Mutating a minibinder against very short patch repair endonuclease

The starting design is a 94-residue minibinder that lays two helices against very short patch repair endonuclease, a DNA repair enzyme from Pseudomonadota. All structures and outcomes here come from computation, not experiment.

Target: MDVHDKQTRSKNMRAIRSKNTKPELLLRRLLHKEGLRYRVCPKAIPGKPDIWLRKYNAAIFVHGCFWHMHGCAVFKLPQTRQEFWKSKLESNFARDKVVQSQLRRLGIRVLVVWECSLKGKNRLAKPMINLLVKTWLVSGSSSGELTEQGLYAN

Starting design: QKKKKKKKKKKDDDDDEEEEEEEEKEDKEDKFLEKAKKQFDKALDLFKKSEREEKDKGDDDDKKISRAKAAAALIAAAQYAFAQYLQRKKRLKQ

In silico complex, binder last:
């Protein structure tokens, strides 16, 4: 509750309010506002998801679109050192798939929330983010993704 | 209450005005989506009631199908709300 405290705004206003709000913090504040209880980066859960909701047996990962090679308009491979970047990003992508497979075998539900849905030109409005994440949590779907184009659930 | 804020308007007011503009803009976006959220909340309530009724009446395949239909309806309501949001967002960009 106190993330929106006046003291927080006074101390960190420029770093949090406008440009430097990290996508993970934004999503956590939104879920907290909805009364959802969660843990951050629990050690016991493979991949150390950004948000763990025990009540829903659900892990949420907030993925940066560049670092996790999201196929959206935001991702562009740098023009310089392309072999280095391609190799590094492909390694991240492979690791993501391994983690998601591990969680699936454990019966843990996985939602990937992409950066493009949370910040940038085409970000979703905060009430829409809340609605879509809540929909996924309540629906019981085993997996899903939230992008700037909405919720995709299985 | 509100009128006491105006005593010190000189030096750091630019940051406060910018923040108030962002909050006002964000507040209007929240109100724009309020109708869609109310429809979703109604669907969610019906889904929760359906879930409770199925538990009260026992188990079997019919109850699994009923819960699946209720979940599908909830997802459809959310997709409808998102479509309205996208249509509105397109107009605002014009």
């Amino acid at each position: 509750m106190d993330v929106h405290d006046k003291q927080t705004r006074s101390k960190n206003m420029r770093a949090i309010r406008s440009k430097n709000t990290k996508p993970e913090l934004l999503l956590r504040r939104l879920l907290h506002k909805e009364g959802l209880r969660y843990r951050v980066c629990p050690k016991a859960i493979p991949g150390k998801p950004d948000i763990w909701l025990r009540k829903y047996n659900a892990a949420i990962f907030v993925h940066g679109c560049f670092w996790h090679m999201h196929g959206c308009a935001v991702f562009k491979l740098p023009q310089t050192r392309q072999e280095f970047w391609k190799s590094k990003l492909e390694s991240n992508f492979a690791r993501d798939k391994v983690v998601q497979s591990q969680l699936r075998r454990l019966g843990i539900r996985v939602l990937v929330v992409w950066e493009c849905s949370l910040k940038g030109k085409n970000r979703l409005a905060k009430p829409m983010i809340n609605l879509l994440v809540k929909t996924w949590l309540v629906s019981g779907s085993s997996s899903g993704e939230l992008t700037e184009q909405g919720l995709y659930a299985n | 209450q509100k009128k006491k804020k105006k005593k010190k308007k000189k030096k750091d007011d630019d940051d406060d005005e910018e923040e108030e503009e962002e909050e006002e803009k964000e507040d209007k976006e929240d109100k724009f989506l309020e109708k869609a959220k109310k429809q979703f909340d109604k669907a969610l309530d019906l889904f929760k009631k359906s879930e409770r009724e199925e538990k009260d009446k026992g188990d079997d395949d019919d109850k699994k199908i009923s819960r699946a239909k209720a979940a599908a309806a909830l997802i459809a309501a959310a997709q409808y709300a998102f479509a309205q949001y996208l249509q509105r967002k397109k107009r605002l960009k014009q």

On the binder's first helix, Glu26, Asp30, Leu33, Phe40 and Phe47 meet target Lys126, Pro127, Met128, Leu131 and Val138, respectively. On the second, Leu74, Ile75, Ala78, Phe82 and Tyr85 follow the same target helix and nearby loops, while Lys89 reaches the target's backbone.

Round 1. Binder Asp30, Leu33 and Phe40 rest on target Pro127, Met128 and Leu131. How should a variant with Asp30Glu, Leu33Met and Phe40Tyr rank against the start?

Prediction: About level, so the start remains the running best. The binder shifts, and Tyr40 keeps Leu131 while adding a hydrogen bond to target Thr135, but Glu30 and Met33 lose contact. Gains and losses may cancel.

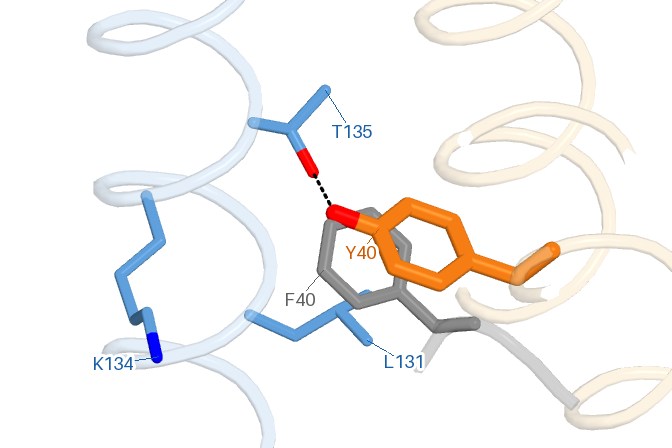
Phe40Tyr beside target Leu131, Lys134 and Thr135, with the old side chain gray, the new one orange and target residues blue. Here and below, any dashes link polar atoms that lie close in one sampled model; the description keeps to bonds found in a majority of the models.

Round 2. Binder Glu19 has no stable contact, while Phe82 sits among target Leu124, Met128, Leu132, Gln149 and Gly150. What would you expect Glu19Phe with Phe82Asp to do to binding?

Prediction: Probably weaken it. No reliable bound structure emerges. A charge in a largely hydrophobic pocket is a plausible cause, though this round does not separate the mutations.

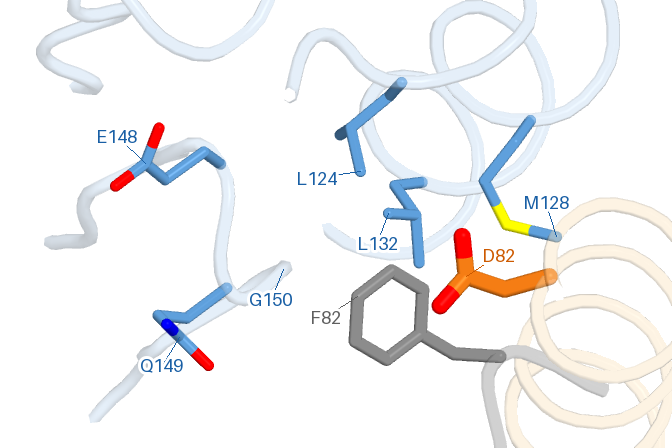
Phe82Asp with target Leu124, Met128, Leu132 and Gln149.

Round 3. How is the favorability of binding affected by Glu19Ala, which shortens that same unengaged binder glutamate?

Prediction: It is essentially unaffected. The binder moves, and Ala19 only grazes target Thr21. The glutamate seems to contribute little in this design.

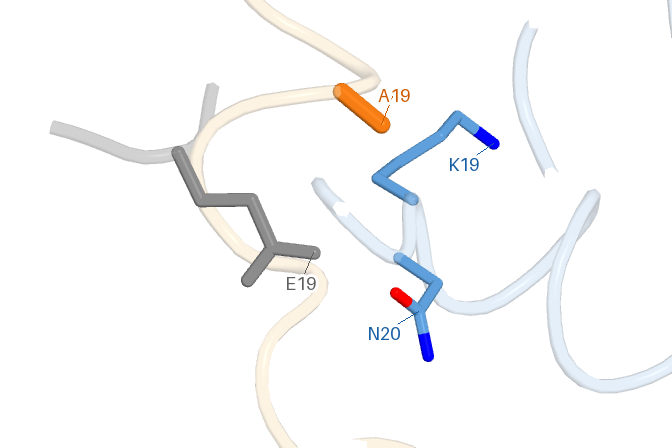
Glu19Ala near target Lys19 and Asn20, with the old binder overlaid on the new pose.

Round 4. Binder Lys37, on the first helix, has no lasting partner on the target. How would Lys37Leu change the interaction?

Prediction: It would strengthen it greatly, and this variant becomes the running best. The binder resettles with Leu37 against target Pro127, Met128 and Leu131. Leucine probably covers this nonpolar patch as a charged lysine could not.

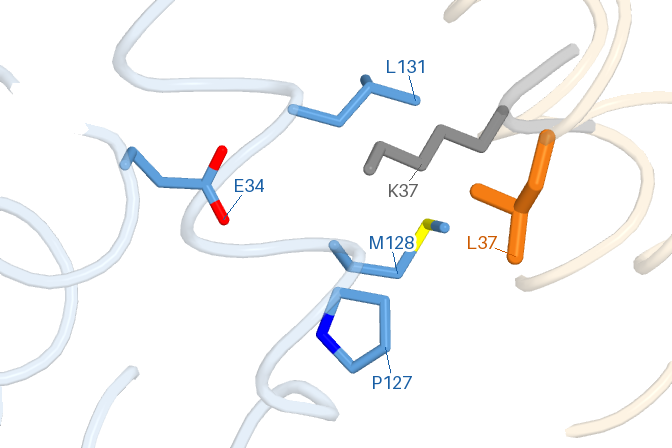
Lys37Leu with target Pro127, Met128 and Leu131.

Round 5. Binder Asp30 now lacks a stable contact. How should the Asp30Glu variant rank against the running best?

Prediction: Roughly level, so it is not kept. In a shifted pose, Glu30 just brushes target Pro127, apparently too lightly to matter.

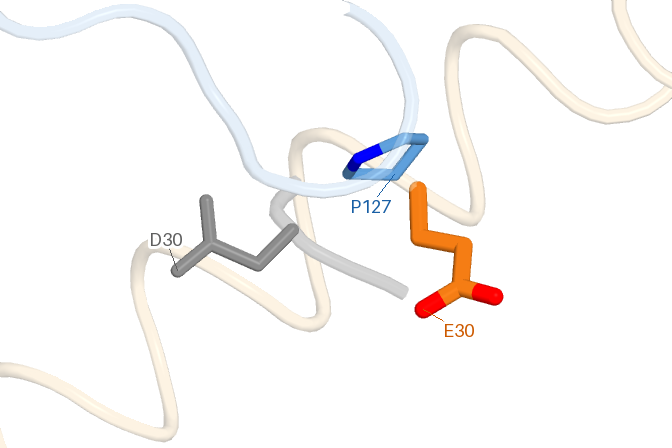
Asp30Glu near target Pro127, with the old binder overlaid on the new pose.

Round 6. Binder Phe47 lies against target Val138. What would you expect Phe47Thr to do to binding strength, if anything?

Prediction: Probably weaken it severely. Thr47 loses hold of the target, and binder Leu37 also parts from target Met128. A small polar side chain probably cannot replace the ring's hydrophobic cover, and the disturbance seems to travel along the helix.

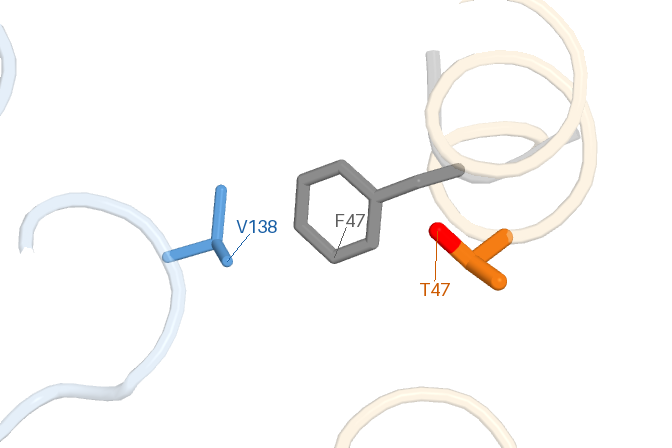
Phe47Thr beside target Val138.

Round 7. Binder Ala78 touches target Leu131 and Thr135, and Phe82 occupies the pocket around target Met128. How is the favorability of binding affected by Ala78Trp with Phe82Val?

Prediction: It goes down sharply, and the binder cannot be placed with confidence. Tryptophan may be too bulky for the alanine's space, valine may underfill the pocket, or both.

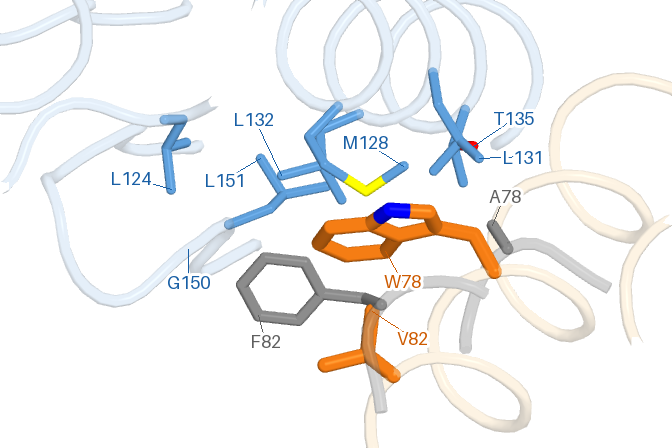
Phe82Val and Ala78Trp with target Met128, Leu131, Leu132 and Thr135, the variant overlaid on the earlier pose.

Round 8. Next to Phe82 in its pocket, binder Tyr85 contacts target Leu124, Ala125 and Met128 and hydrogen-bonds to the Ala125 backbone. How would Phe82Tyr with Tyr85Phe change the interaction?

Prediction: It would weaken it greatly, leaving no dependable pose. Both rings survive, but one gains a hydroxyl that may be costly to bury, and the other loses its hydrogen-bonding group. Either could be responsible.

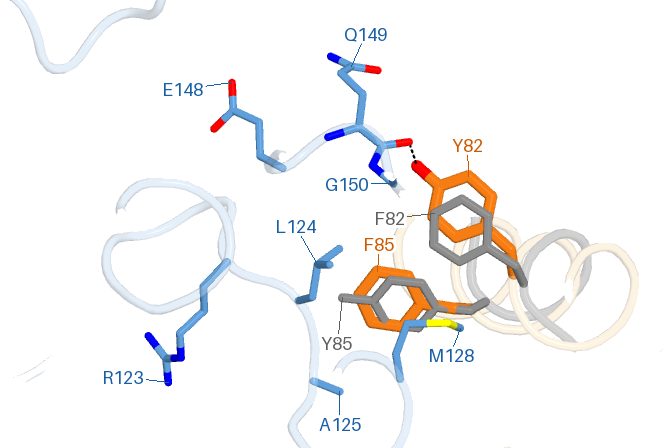
Phe82Tyr and Tyr85Phe with target Leu124, Ala125, Met128 and Gln149.

Round 9. Binder Asp30 and Ser50 have no firm contacts, and Ile75 now only skims target Thr135 and Ser139. How should a variant with Asp30Glu, Ser50Ala and Ile75Met rank?

Prediction: About level with the running best, which stays. The binder shifts and Met75 settles on Ser139, while Glu30 and Ala50 remain unengaged. Covering a small polar residue may offer little reward.

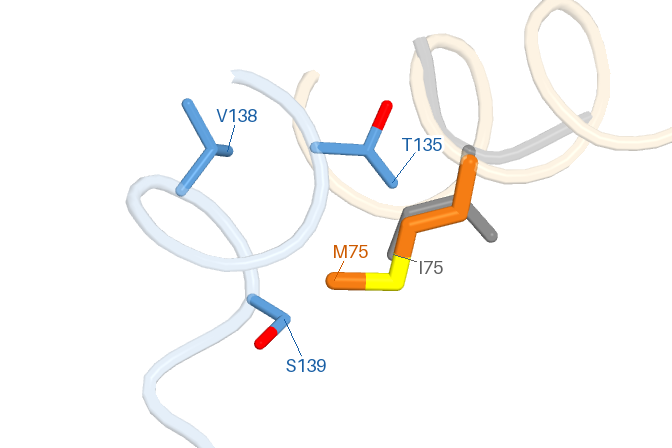
Ile75Met with target Thr135, Val138 and Ser139.

Round 10. Binder Asp30, Glu34 and Ala36, all on the first helix, make no consistent contact. What would you expect Asp30Glu, Glu34Ala and Ala36Glu together to do to binding?

Prediction: Probably strengthen it, and all three enter the running best. The pose adjusts and Glu30 rests on target Pro127, while Ala34 and Glu36 find no partner. Asp30Glu alone was neutral in round 5, so the gain seems to need at least one of the others, perhaps through an effect on the helix or its placement.

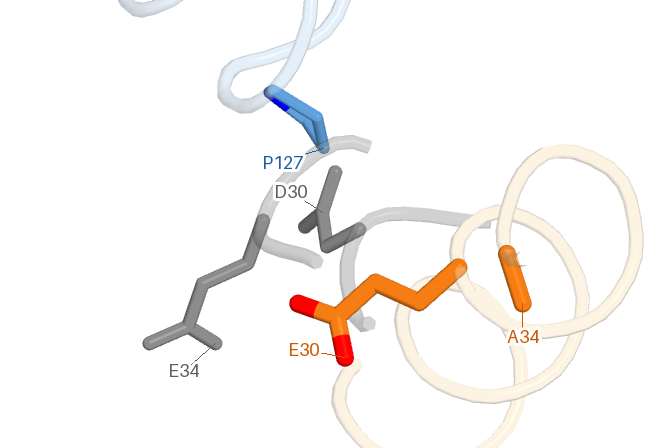
Asp30Glu and Glu34Ala with target Pro127, the old binder overlaid on the new pose.

Round 11. Binder Lys5, Asp12 and Asp15, near the amino terminus, have no stable target partners. How is the favorability of binding affected by Lys5Arg, Asp12Glu and Asp15Glu?

Prediction: It is about the same, and none is kept. The replacements preserve each charge and form no lasting contacts, so the target probably sees little difference.

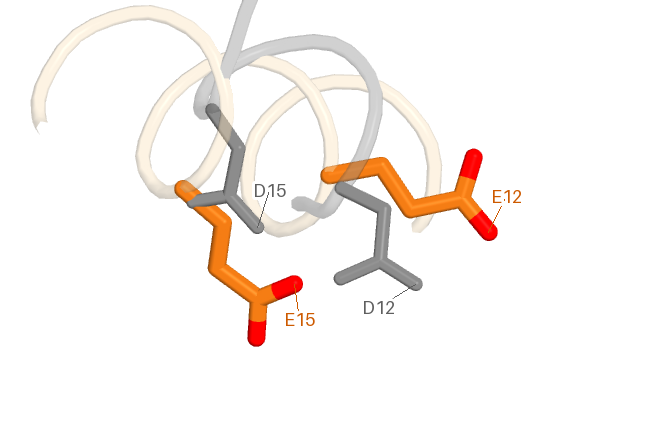
Asp15Glu and Asp12Glu, with the old binder overlaid on the new pose and no target residue close enough to draw.

Round 12. Binder Phe82 still meets target Leu124, Met128, Leu132, Gln149 and Gly150. How would Phe82Asp alone change the interaction?

Prediction: It would weaken it drastically, with no trustworthy bound arrangement. This time the loss belongs to position 82. Aspartate likely both removes the ring's packing and brings a charge among nonpolar side chains.

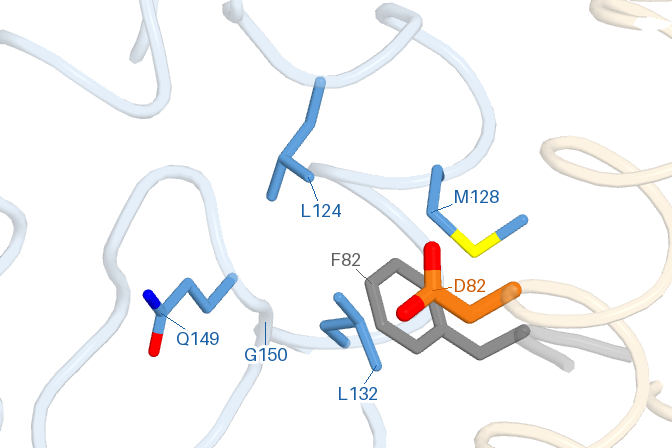
Phe82Asp among target Leu124, Met128, Leu132, Gln149 and Gly150.

Round 13. Binder Glu29 makes glancing contact with target Ala125. How should the Glu29Leu variant rank against the running best?

Prediction: Above it, so Leu29 is carried forward. The leucine has no stable target contact, but the binder repositions and its Asp15 forms a salt bridge with target Lys19. The benefit appears indirect, and the local contacts do not explain it.

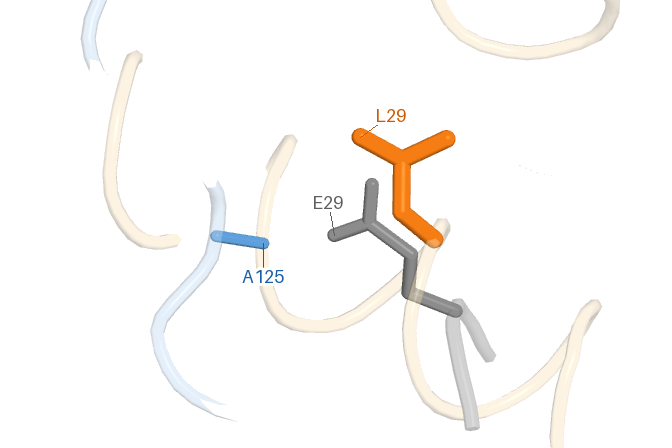
Glu29Leu near target Ala125.

Round 14. Binder Phe82 fills its pocket, and Lys89 hydrogen-bonds to the backbone of target Asn122 and Arg123. What would you expect Phe82Asn with Lys89Arg to do to binding?

Prediction: Probably weaken it. Asn82 retains only target Met128 and Leu132. Arg89 bonds to the backbone of target Asn122 and Glu148, and binder Leu86 picks up target Gln149. A poorly filled pocket would fit the earlier rounds, though the arginine may share the blame.

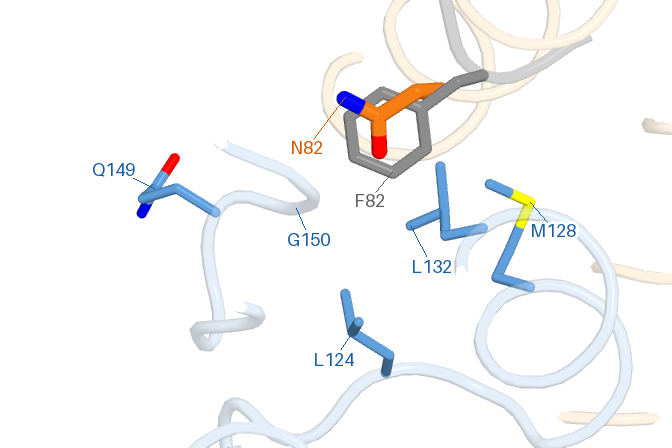
Phe82Asn with target Leu124, Met128, Leu132, Gln149 and Gly150.

Round 15. Binder Asp13 does not engage the target steadily. How is the favorability of binding affected by Asp13Gly?

Prediction: It is practically unaffected, and the running best stands. Gly13 is also unengaged. The bridge from binder Asp15 to target Lys19 disappears, which suggests that it is worth little.

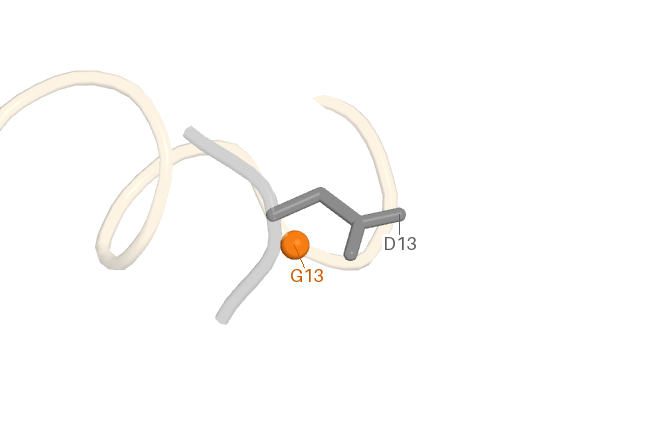
Asp13Gly, with no target residue near enough to show.

Round 16. Binder Asp14 likewise lacks a regular partner. How would Asp14Glu change the interaction?

Prediction: It likely wouldn't change it, and Asp14 stays. Glu14 gains no contact, and the Asp15 bridge to target Lys19 is again lost without evident cost.

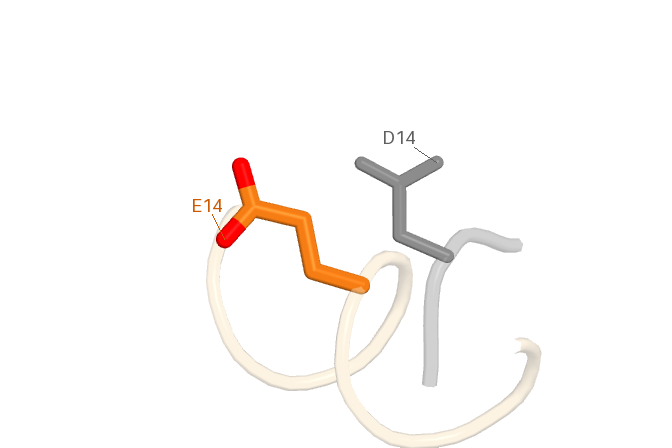
Asp14Glu, with no target residue within drawing distance.

Round 17. Binder Glu20 has no settled contact, and Glu22 lightly touches target Lys121 and Arg123. How should a variant with Glu20Ile and Glu22Leu rank?

Prediction: Above the running best, which it replaces. Ile20 lies on target Asn12, and Leu22 against Lys121 and Arg123, perhaps along their hydrocarbon stems. Binder Asp15 and Glu26 lose salt bridges to target Lys19 and Lys126, and binder Phe40 leaves target Lys134. The new packing seems to outweigh these losses, though neither mutation can be credited alone.

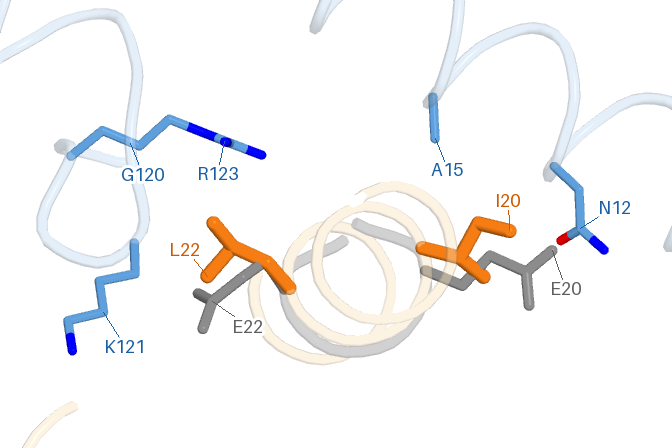
Glu22Leu and Glu20Ile with target Asn12, Ala15, Lys121 and Arg123.

The overall best design carries Glu20Ile, Glu22Leu, Glu29Leu, Asp30Glu, Glu34Ala, Ala36Glu and Lys37Leu. It is predicted to bind far better than the start, with a confidently modelled interface.

Final design: QKKKKKKKKKKDDDDDEEEIELEEKEDKLEKFLAKELKQFDKALDLFKKSEREEKDKGDDDDKKISRAKAAAALIAAAQYAFAQYLQRKKRLKQ

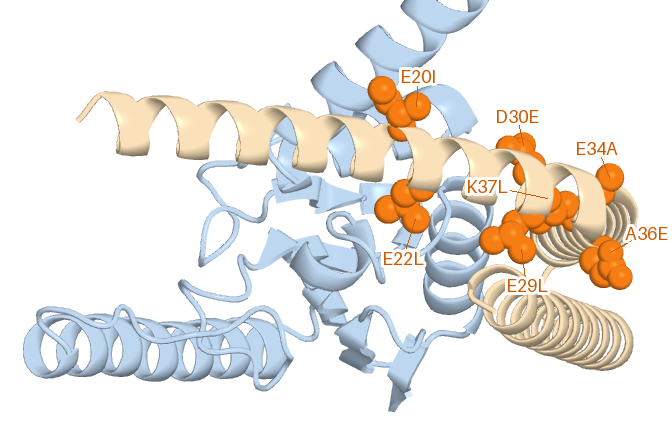
The final complex, with the target pale blue, the binder pale orange and side chains that differ from the start as orange spheres.

Against this target, the predictions favor hydrophobic cover along the helix from target Pro127 to Val138. On the binder, that means leucine at 37, phenylalanine at 47 against Val138, and phenylalanine at 82 in the pocket formed by target Leu124, Met128 and Leu132. With less certainty, since they were changed only in combinations, they favor keeping an aromatic ring at binder position 40, a small Ala78, and Tyr85 and Lys89 for hydrogen bonds to the target's backbone.

Toward the binder's amino terminus, the predictions favor nonpolar side chains at 20 and 22, taken together, and at 29. Around these, binder Asp16, Glu19, Glu26 and Asp27 form modelled salt bridges with the basic patch of target Lys11, Lys19 and Arg123. Swaps that preserve charge away from the interface offer little. The changes to avoid are a charge at binder position 82, a small polar residue at 47 and, on the evidence of paired mutations, a smaller or more polar residue at 82, added bulk at 78 or loss of the hydroxyl at 85.